# Fitting a minibinder to a bacterial transglutaminase

How can one small protein complement a surface that mixes hydrophobic side chains, an exposed strand edge and scattered charges? Each calls for different chemistry, and any polar group that gives up water needs a partner in return. This site on a transglutaminase from Gammaproteobacteria poses that problem to a 73-residue minibinder. All structures and binding effects here are computed predictions, not experimental measurements.

Target sequence: MPLLADSIVNQHHLDALQRRYGDAAYQRGLDLQMILFEIADLSEREKLERVNNYFNQFEYVSDVENWQQRDYWATPEEFIGRMRGDCEDYVIAKYFALREVGVAESKLFLTYVQATELNVAHMVLTYFESPESIPLVLDNYNPHLLPASERADLVPVYSFNARSFFLTDSSAGLGTKVPTSKVKNSKWTQLLETLQDGAK

Starting binder: QHWYLYPITPEQAKRLEEFQSRLFELDDDHIYNMKLGTPDALRRAAEAYREFNIVNAEFQVYLEKLRAEARAQ

Predicted complex (target, then binder):
């Protein structure tokens, strides 16, 4: 994984942002770089708040409108460059930014939910302080960093990160177990391969 | 309410991914065509929404099966 060895806004990415998307995109990359530097030694709560707020400024658009492809998972560089995307683009970018500032992979999951009020499929980033914790939800639709217990509008479906894939269920009384699954999400794997190969 | 994580098999993961990918495609088509707004686009948006509800109903049946299995452990 190039995440810990390479910043999503190192000089290579900043140069690419400027070249491909212009000076405003370069400045957005610099702004993120400064934020990541500022929060590197702060609490995880502060890291979550700052990263969530930074990316939630971006415009929500469909993958078809933005990338002319259905269900396209943009790299963080592409998302920062266009300053717009759909829910998975926010989640992906937030994930990598938080990993860069030291939030452990075991605490971060990309979680598919159903947003009951809107009757739509949605994706959020979840942060589990420990496996037994009520997770905090990072959401581009509701920008407040709230625990899942305060997000009754969301019904969780399944969660994954680079190593693990789990069914996610909100039923009371079921325990959280240490993950033993070795199954990986196919779209996530494809994105990781793209980032490793240096493709856009 | 806690959000609990349960391991699943590769076959279960594949089915979940197939359902979710289709639902996102349909939702994305619906949103795009609603925004486009022409009479033809609005017909396509209605078709996508109807198909979304059909696929989602099948998905909910599958999910409840998985949840029941997880709870029985």
């Amino acid at each position: 994984m190039p995440l810990l060895a390479d910043s999503i806004v190192n000089q290579h990415h900043l140069d690419a942002l400027q070249r491909r998307y212009g000076d405003a995109a370069y400045q957005r990359g610099l702004d993120l770089q400064m934020i990541l530097f500022e929060i590197a030694d702060l609490s995880e709560r502060e890291k979550l708040e700052r990263v969530n707020n930074y990316f939630n400024q971006f415009e929500y658009v469909s993958d078809v409108e933005n990338w002319q492809q259905r269900d396209y998972w943009a790299t963080p560089e592409e998302f920062i460059g266009r300053m717009r995307g759909d829910c998975e683009d926010y989640v992906i970018a937030k994930y990598f930014a938080l990993r860069e500032v030291g939030v452990a992979e075991s605490k971060l999951f990309l979680t598919y939910v159903q947003a009951t009020e809107l009757n739509v499929a949605h994706m959020v980033l979840t942060y589990f302080e420990s496996p037994e914790s009520i997770p905090l939800v990072l959401d581009n639709y509701n920008p407040h960093l709230l625990p899942a217990s305060e997000r009754a509008d969301l019904v969780p479906v399944y969660s994954f990160n680079a190593r693990s894939f789990f069914l996610t269920d909100s039923s009371a009384g079921l325990g959280t177990k240490v993950p033993t699954s070795k199954v990986k999400n196919s779209k996530w794997t494809q994105l990781l391969e793209t980032l490793q190969d240096g493709a856009k | 309410q806690h959000w609990y994580l349960y391991p699943i098999t590769p076959e279960q993961a594949k089915r979940l991914e197939e359902f979710q990918s289709r639902l996102f495609e349909l939702d994305d088509d619906h949103i795009y065509n609603m925004k486009l707004g022409t009479p033809d686009a609005l017909r396509r948006a209605a078709e996508a929404y109807r198909e979304f509800n059909i696929v989602n109903a099948e998905f909910q049946v599958y999910l409840e099966k998985l949840r029941a299995e997880a709870r029985a452990q």

The binder pairs a short N-terminal strand with the backbone of target Leu167 and Asp169, then lays two helices across the neighbouring surface. Each round makes one mutation in the binder, starting from the best design so far, and is judged against that design.

## Polar contacts along the helices

Round 1. Is binding to the target diminished in the Asn56 to Leu variant?

Prediction: No, it is essentially undiminished. Asn56, on the binder's second helix, hydrogen-bonds to target Gln114. Leucine cannot make that bond and only grazes target Asn119, while a few packing contacts come and go elsewhere. The hydrogen bond appears dispensable, but leucine offers no advantage, so asparagine stays.

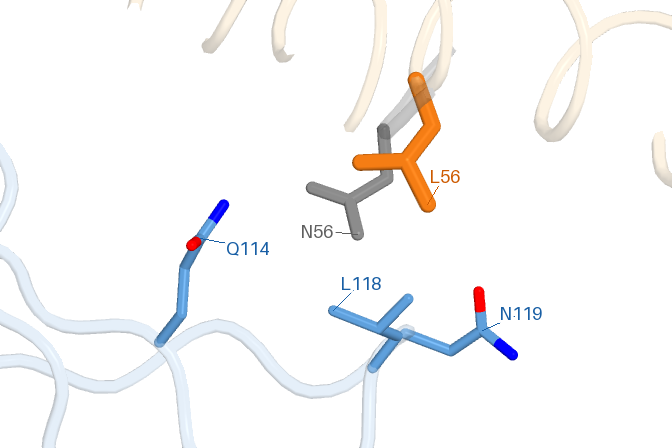
Asn56 to Leu, with the old side chain in gray, the new one in orange, and target Gln114, Leu118 and Asn119 in blue. Dashes in these pictures mark polar contacts in a single prediction; only those that persist from model to model count as bonds in the text.

Round 2. Does Asp29 to Trp raise binding?

Prediction: It doesn't; modelled binding is flat. Asp29, on the first helix, forms a salt bridge with target Arg70. Tryptophan gives up the charge, and its large ring hardly meets the arginine. The bridge probably contributes little, as is common when water competes for both partners. Aspartate is retained.

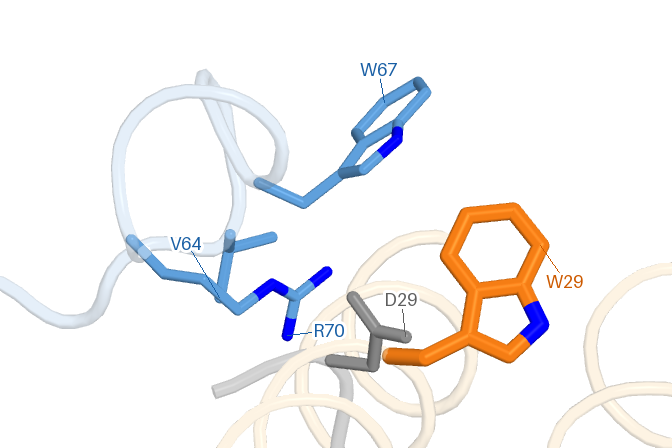
Asp29 to Trp, shown with target Val64, Trp67 and Arg70.

Round 3. Briefly, what does Glu17 to Arg do for binding?

Prediction: It impairs it. From the first helix, Glu17 rests against target Phe165 and hydrogen-bonds to target Asn185 and Ser186, including the serine's backbone. Arginine trades all this for contact with target Tyr158. A likely reason for the loss is that this spot suits a hydrogen-bond acceptor, whereas arginine is a longer, positively charged donor. Glutamate stays.

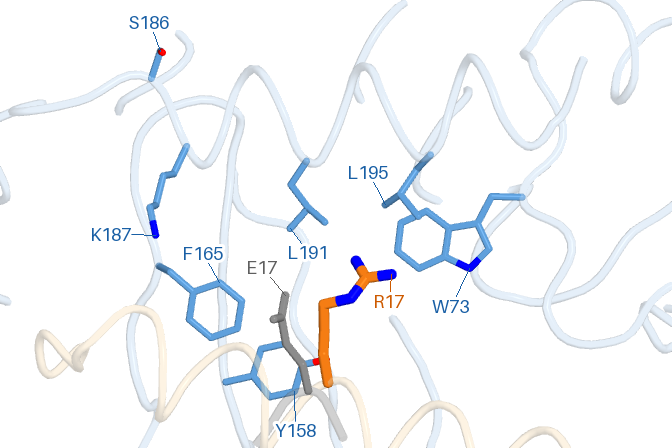
Glu17 to Arg, with target Tyr158, Phe165, Ser186 and Lys187.

## The loop after the binder's strand

Round 4. In what direction, if any, would Ile8 to Val move binding?

Prediction: Upward. Both side chains sit against target Phe165 and Leu167, so valine preserves the hydrophobic contact with one carbon fewer. Elsewhere, binder Leu16 reaches target Phe165 and binder Tyr6 gains a hydrogen bond to the backbone of target Gly173, although contacts with target Leu174 are lost. The smaller loop residue may let its neighbours settle more comfortably. Val8 is carried forward.

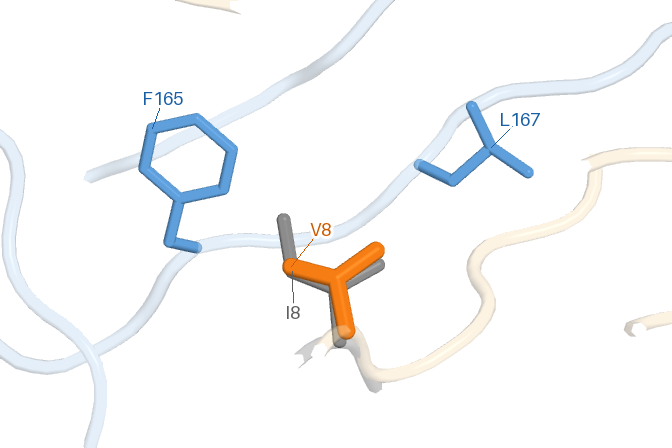
Ile8 to Val, beside target Phe165 and Leu167.

Round 5. How does predicted affinity change with Pro7 to Asn?

Prediction: It holds steady. Proline only brushes target Phe166, Pro179 and Thr180. Asparagine lies against target Val178 and hydrogen-bonds to its backbone. The new bond may merely repay the cost of removing water from the amide and loosening the loop. Proline remains.

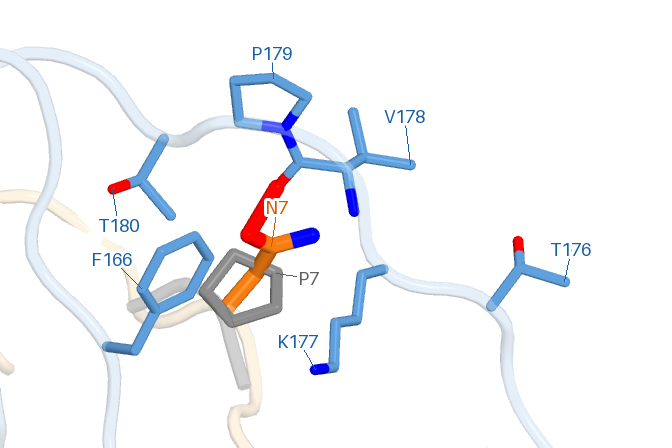
Pro7 to Asn, with target Phe166, Val178, Pro179 and Thr180.

## The first helix and the N-terminal segment

Round 6. What happens to affinity when Phe24 to Arg is introduced?

Prediction: Computed affinity stays about level. Phe24, on the first helix, nestles among target Cys87, Glu88, Tyr112, Ala121 and His122. Arginine instead forms salt bridges with target Asp86 and Glu88. This patch offers both a packing surface and acidic groups, and the two ways of engaging it seem roughly equivalent. The best design so far keeps phenylalanine.

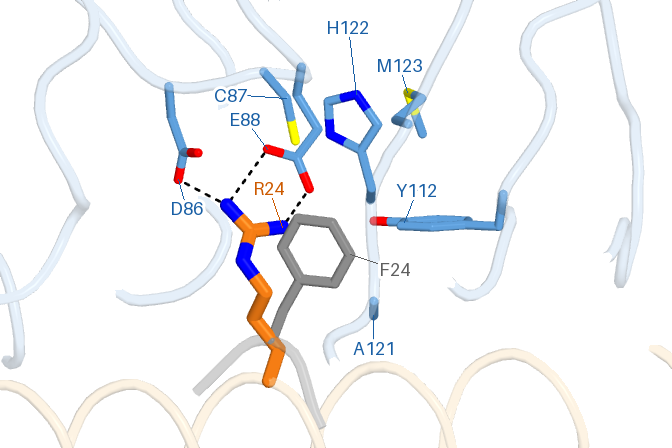
Phe24 to Arg, among target Asp86, Cys87, Glu88, Tyr112 and His122.

Round 7. Does the Lys35 to Asp variant show diminished binding?

Prediction: No, it binds about as well. Lys35, near the end of the first helix, pairs with target Glu65, whereas aspartate finds no lasting partner. Since even reversing the charge is tolerated, this salt bridge seems to bear little load. The mutation is not kept.

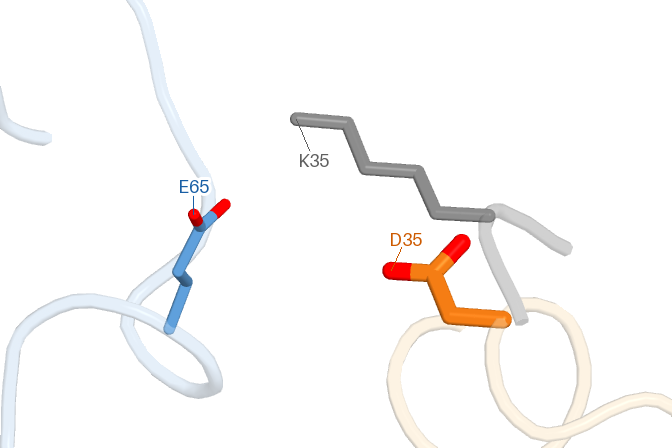
Lys35 to Asp, shown with target Glu65.

Round 8. Does Trp3 to Leu raise binding?

Prediction: It doesn't; it lowers it sharply. Trp3, in the N-terminal loop, fills a broad pocket that includes target Thr111, Val113, Pro135, Val137, Leu154 and Pro156. Leucine touches target Phe128, Pro135, Pro156 and Thr168 but loses the rest of the pocket, and binder Leu5 parts from target Phe128. Hydrophobicity alone is apparently insufficient without the reach and flat surface of the indole ring. Tryptophan stays.

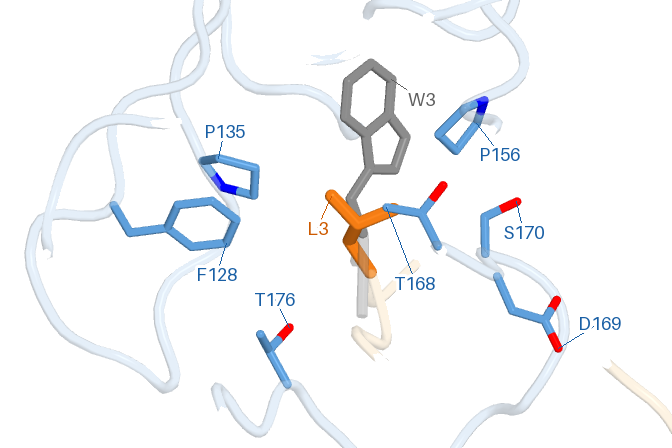
Trp3 to Leu, with target Phe128, Pro135, Pro156 and Thr168.

Round 9. In brief, how does Asp29 to Glu affect binding?

Prediction: It has no appreciable effect. Glutamate keeps the negative charge but is one carbon longer, and in this model the salt bridge to target Arg70 dwindles to a glancing contact. As with tryptophan here, losing the bridge seems to cost little. Aspartate remains.

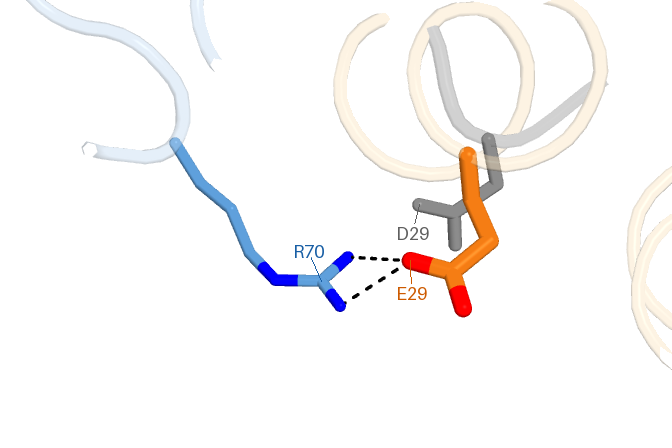
Asp29 to Glu, shown with target Arg70.

Round 10. Which way, if either, would Tyr6 to Phe move binding?

Prediction: Neither; it stays put. Removing the hydroxyl from this strand residue removes its hydrogen bond to the backbone of target Gly173. The backbone pairing with target Leu167 and the packing against target Asp169 both survive, which suggests that the hydroxyl is optional. Tyrosine is retained.

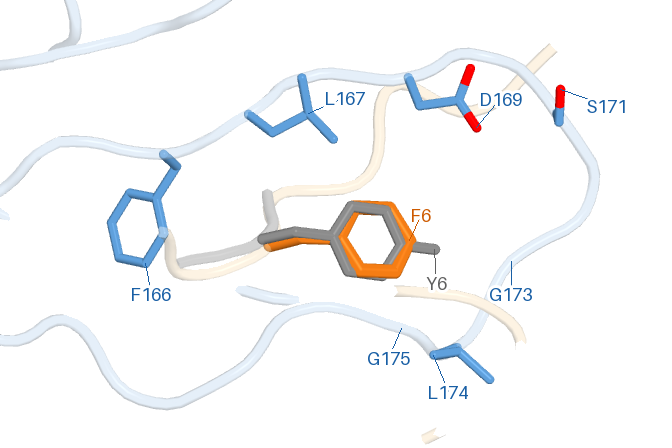
Tyr6 to Phe, with target Leu167, Asp169 and Gly173.

Round 11. What change in predicted affinity results from Leu16 to Tyr?

Prediction: It falls steeply. Leu16, on the first helix, fits against the rings of target Tyr158 and Phe165. The tyrosine variant cannot be placed reliably on the target, so its contacts cannot explain the result. One possibility is that a long, rigid ring with a polar tip overfills a space suited to leucine. The mutation is dropped.

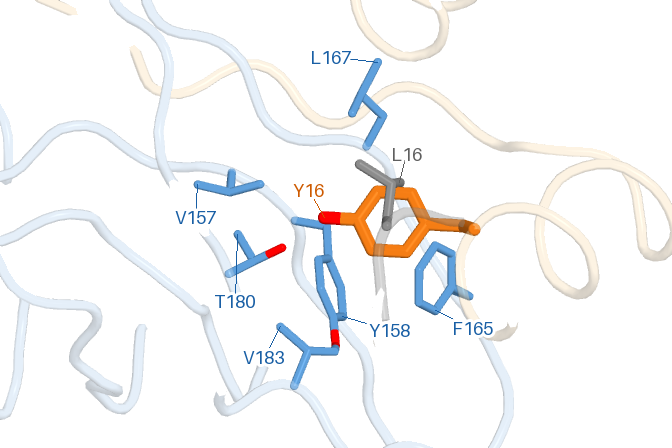
Leu16 to Tyr, with target Val157, Tyr158, Phe165 and Leu167.

Round 12. What happens to affinity when the binder takes Leu5 to Ile?

Prediction: Modelled affinity falls. Leu5 projects from the strand toward target Phe109, Phe128, Phe166 and Thr168. Isoleucine keeps the latter two but exchanges the first two for target Val178 and Pro179. These side chains are isomers, so shape is the likely cause: branching next to the backbone seems to reach the aromatic cluster less well. Leucine stays.

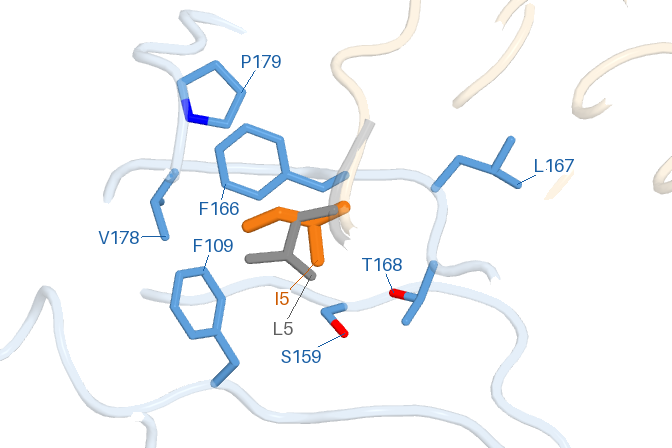
Leu5 to Ile, with target Phe109, Phe166, Thr168, Val178 and Pro179.

Round 13. Is binding diminished by Lys35 to His?

Prediction: No, it is much the same. Histidine is shorter and mostly neutral, and it loses the salt bridge to target Glu65 without making a stable replacement. Together with the aspartate variant, this suggests that the position needs no positive charge. With nothing gained, lysine remains.

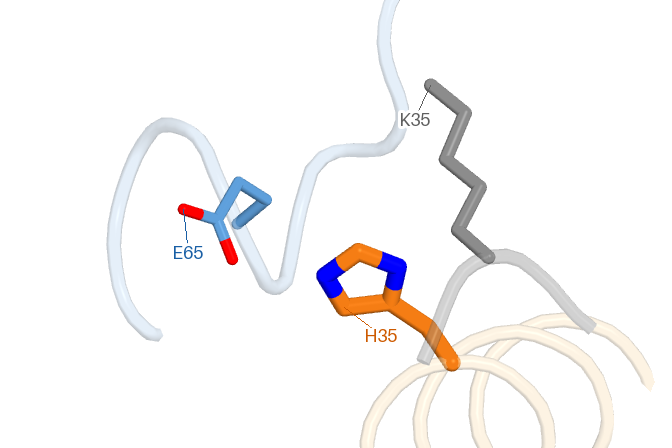
Lys35 to His, shown with target Glu65.

## Across both helices and the N-terminal loop

Round 14. Does Tyr49 to His raise binding?

Prediction: It doesn't; expected binding is flat. At this second-helix position, neither ring makes persistent contact with the target in these models, so the smaller, more polar histidine presumably has little to alter. Tyrosine is kept.

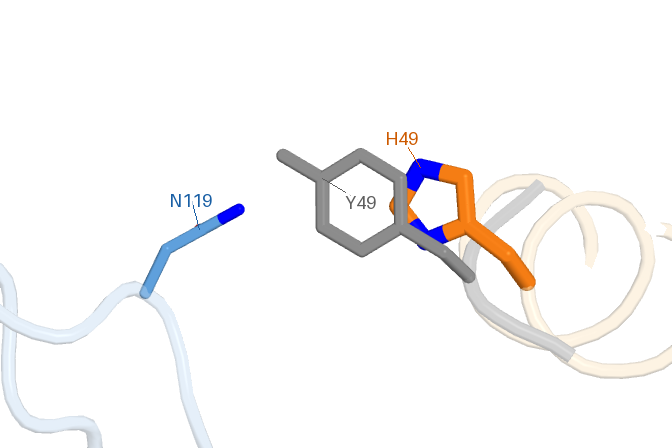
Tyr49 to His, shown with target Asn119.

Round 15. In short, what does Gln20 to Gly do to binding?

Prediction: It improves it. Gln20, on the first helix, leans on target Tyr112 and Tyr158, which glycine scarcely reaches. Hydrogen bonds from binder Tyr6 and Glu17 to the target also disappear, so the contacts do not explain the gain. Perhaps removing a polar amide from beside two rings relieves crowding or a desolvation cost, enough to outweigh glycine's tendency to weaken helices. Gly20 joins Val8 in the best design so far.

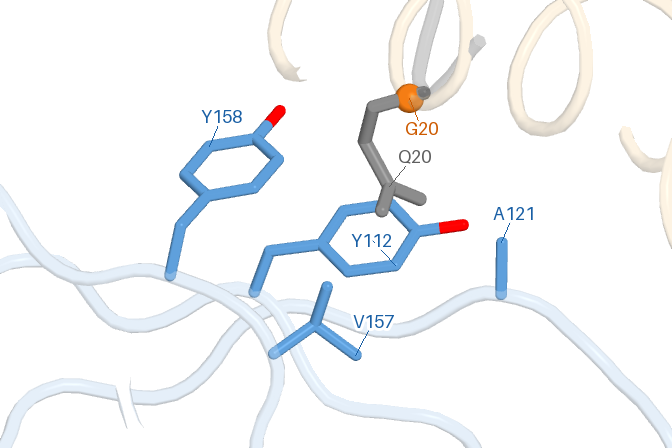
Gln20 to Gly, with target Tyr112, Ala121, Val157 and Tyr158.

Round 16. In what direction, if any, would His2 to Arg shift binding?

Prediction: No clear direction. His2, in the N-terminal loop, hydrogen-bonds to the backbone of target Glu132 and Ser133 and touches target Ile134. Arginine concentrates on target Glu132, keeping that backbone bond but forming no salt bridge. The two arrangements appear comparable, and histidine stays.

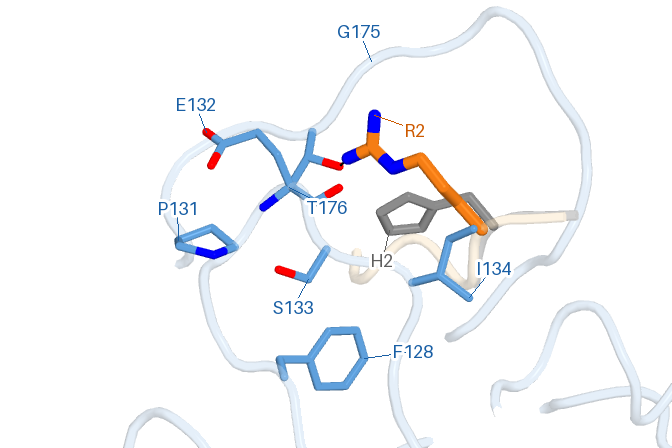
His2 to Arg, with target Glu132, Ser133 and Ile134.

Round 17. How does predicted affinity respond to Asp29 to Glu, now that the binder carries Gly20?

Prediction: It holds steady. This time glutamate preserves the salt bridge that aspartate makes with target Arg70. The outcome matches round 9, where the bridge is lost, further suggesting that this pair has little influence. Aspartate is retained.

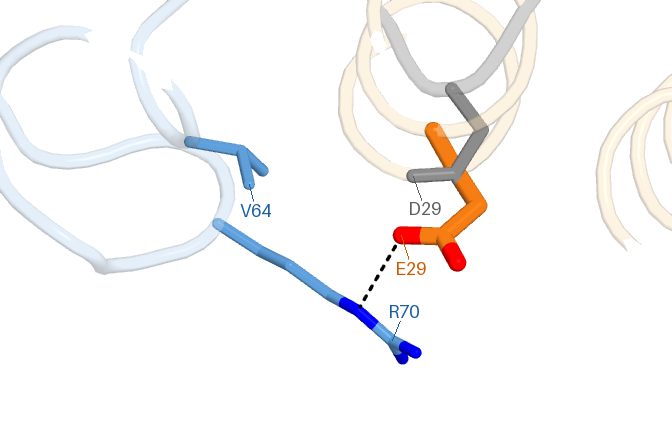
Asp29 to Glu, shown with target Val64 and Arg70.

Round 18. What happens to affinity when Leu63 to Ala is introduced?

Prediction: Computed affinity rises. Leu63, on the second helix, presses against target Val157, while alanine only skims target Val157 and Leu167. New hydrogen bonds appear elsewhere, from binder Asp27 to the backbone of target Ala121 and from binder Tyr49 to target Asn119, although binder Asp28 also nears the like-charged target Asp63. A smaller side chain may let the helices seat better as a unit. Ala63 is kept.

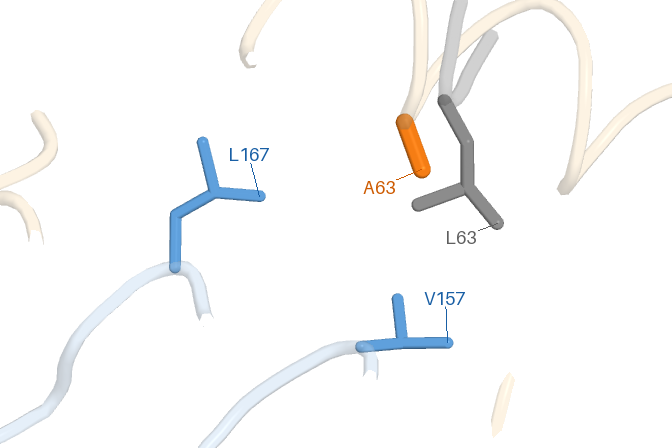
Leu63 to Ala, beside target Val157 and Leu167.

## The interface as a whole

The best design overall combines Ile8 to Val, Gln20 to Gly and Leu63 to Ala, and is predicted to bind far better than the starting binder.

Final binder: QHWYLYPVTPEQAKRLEEFGSRLFELDDDHIYNMKLGTPDALRRAAEAYREFNIVNAEFQVYAEKLRAEARAQ

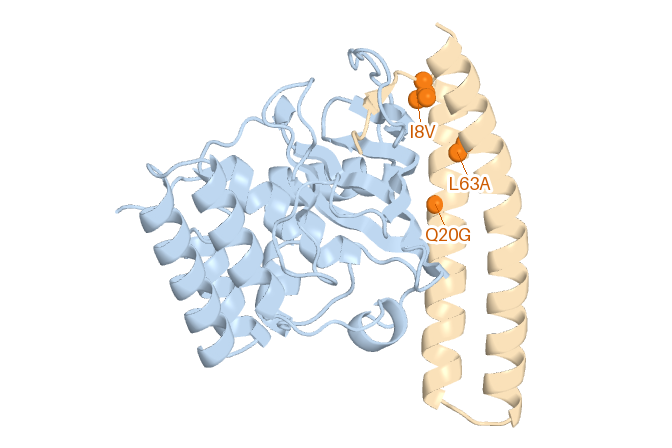
The final complex, with the target in pale blue, the binder in pale orange, and the side chains that differ from the start as orange spheres.

What does this target want from a binder?

The predictions favor closely fitted hydrophobic anchors around a paired strand. Binder position 3 calls for a large aromatic, tryptophan, to fill its pocket, and positions 5 and 16 prefer leucine against the target's aromatic rings. Position 17 favors glutamate over arginine beside target Asn185 and Ser186, although its hydrogen bonds do not persist in the final model.

Around those anchors, the predictions favor less bulk: valine at binder position 8, glycine at 20 and alanine at 63, facing the region around target Val157, Tyr158 and Leu167. Binder position 24 accepts either aromatic packing or a positive charge, and position 6 takes its ring with or without a hydroxyl. The substitutions tried at binder positions 2, 7, 29, 35, 49 and 56 make little difference, even when a hydrogen bond or salt bridge comes or goes.

The changes to avoid, according to the models, are shrinking binder Trp3 to leucine, moving the branch point of Leu5, enlarging Leu16 to tyrosine and replacing Glu17 with arginine.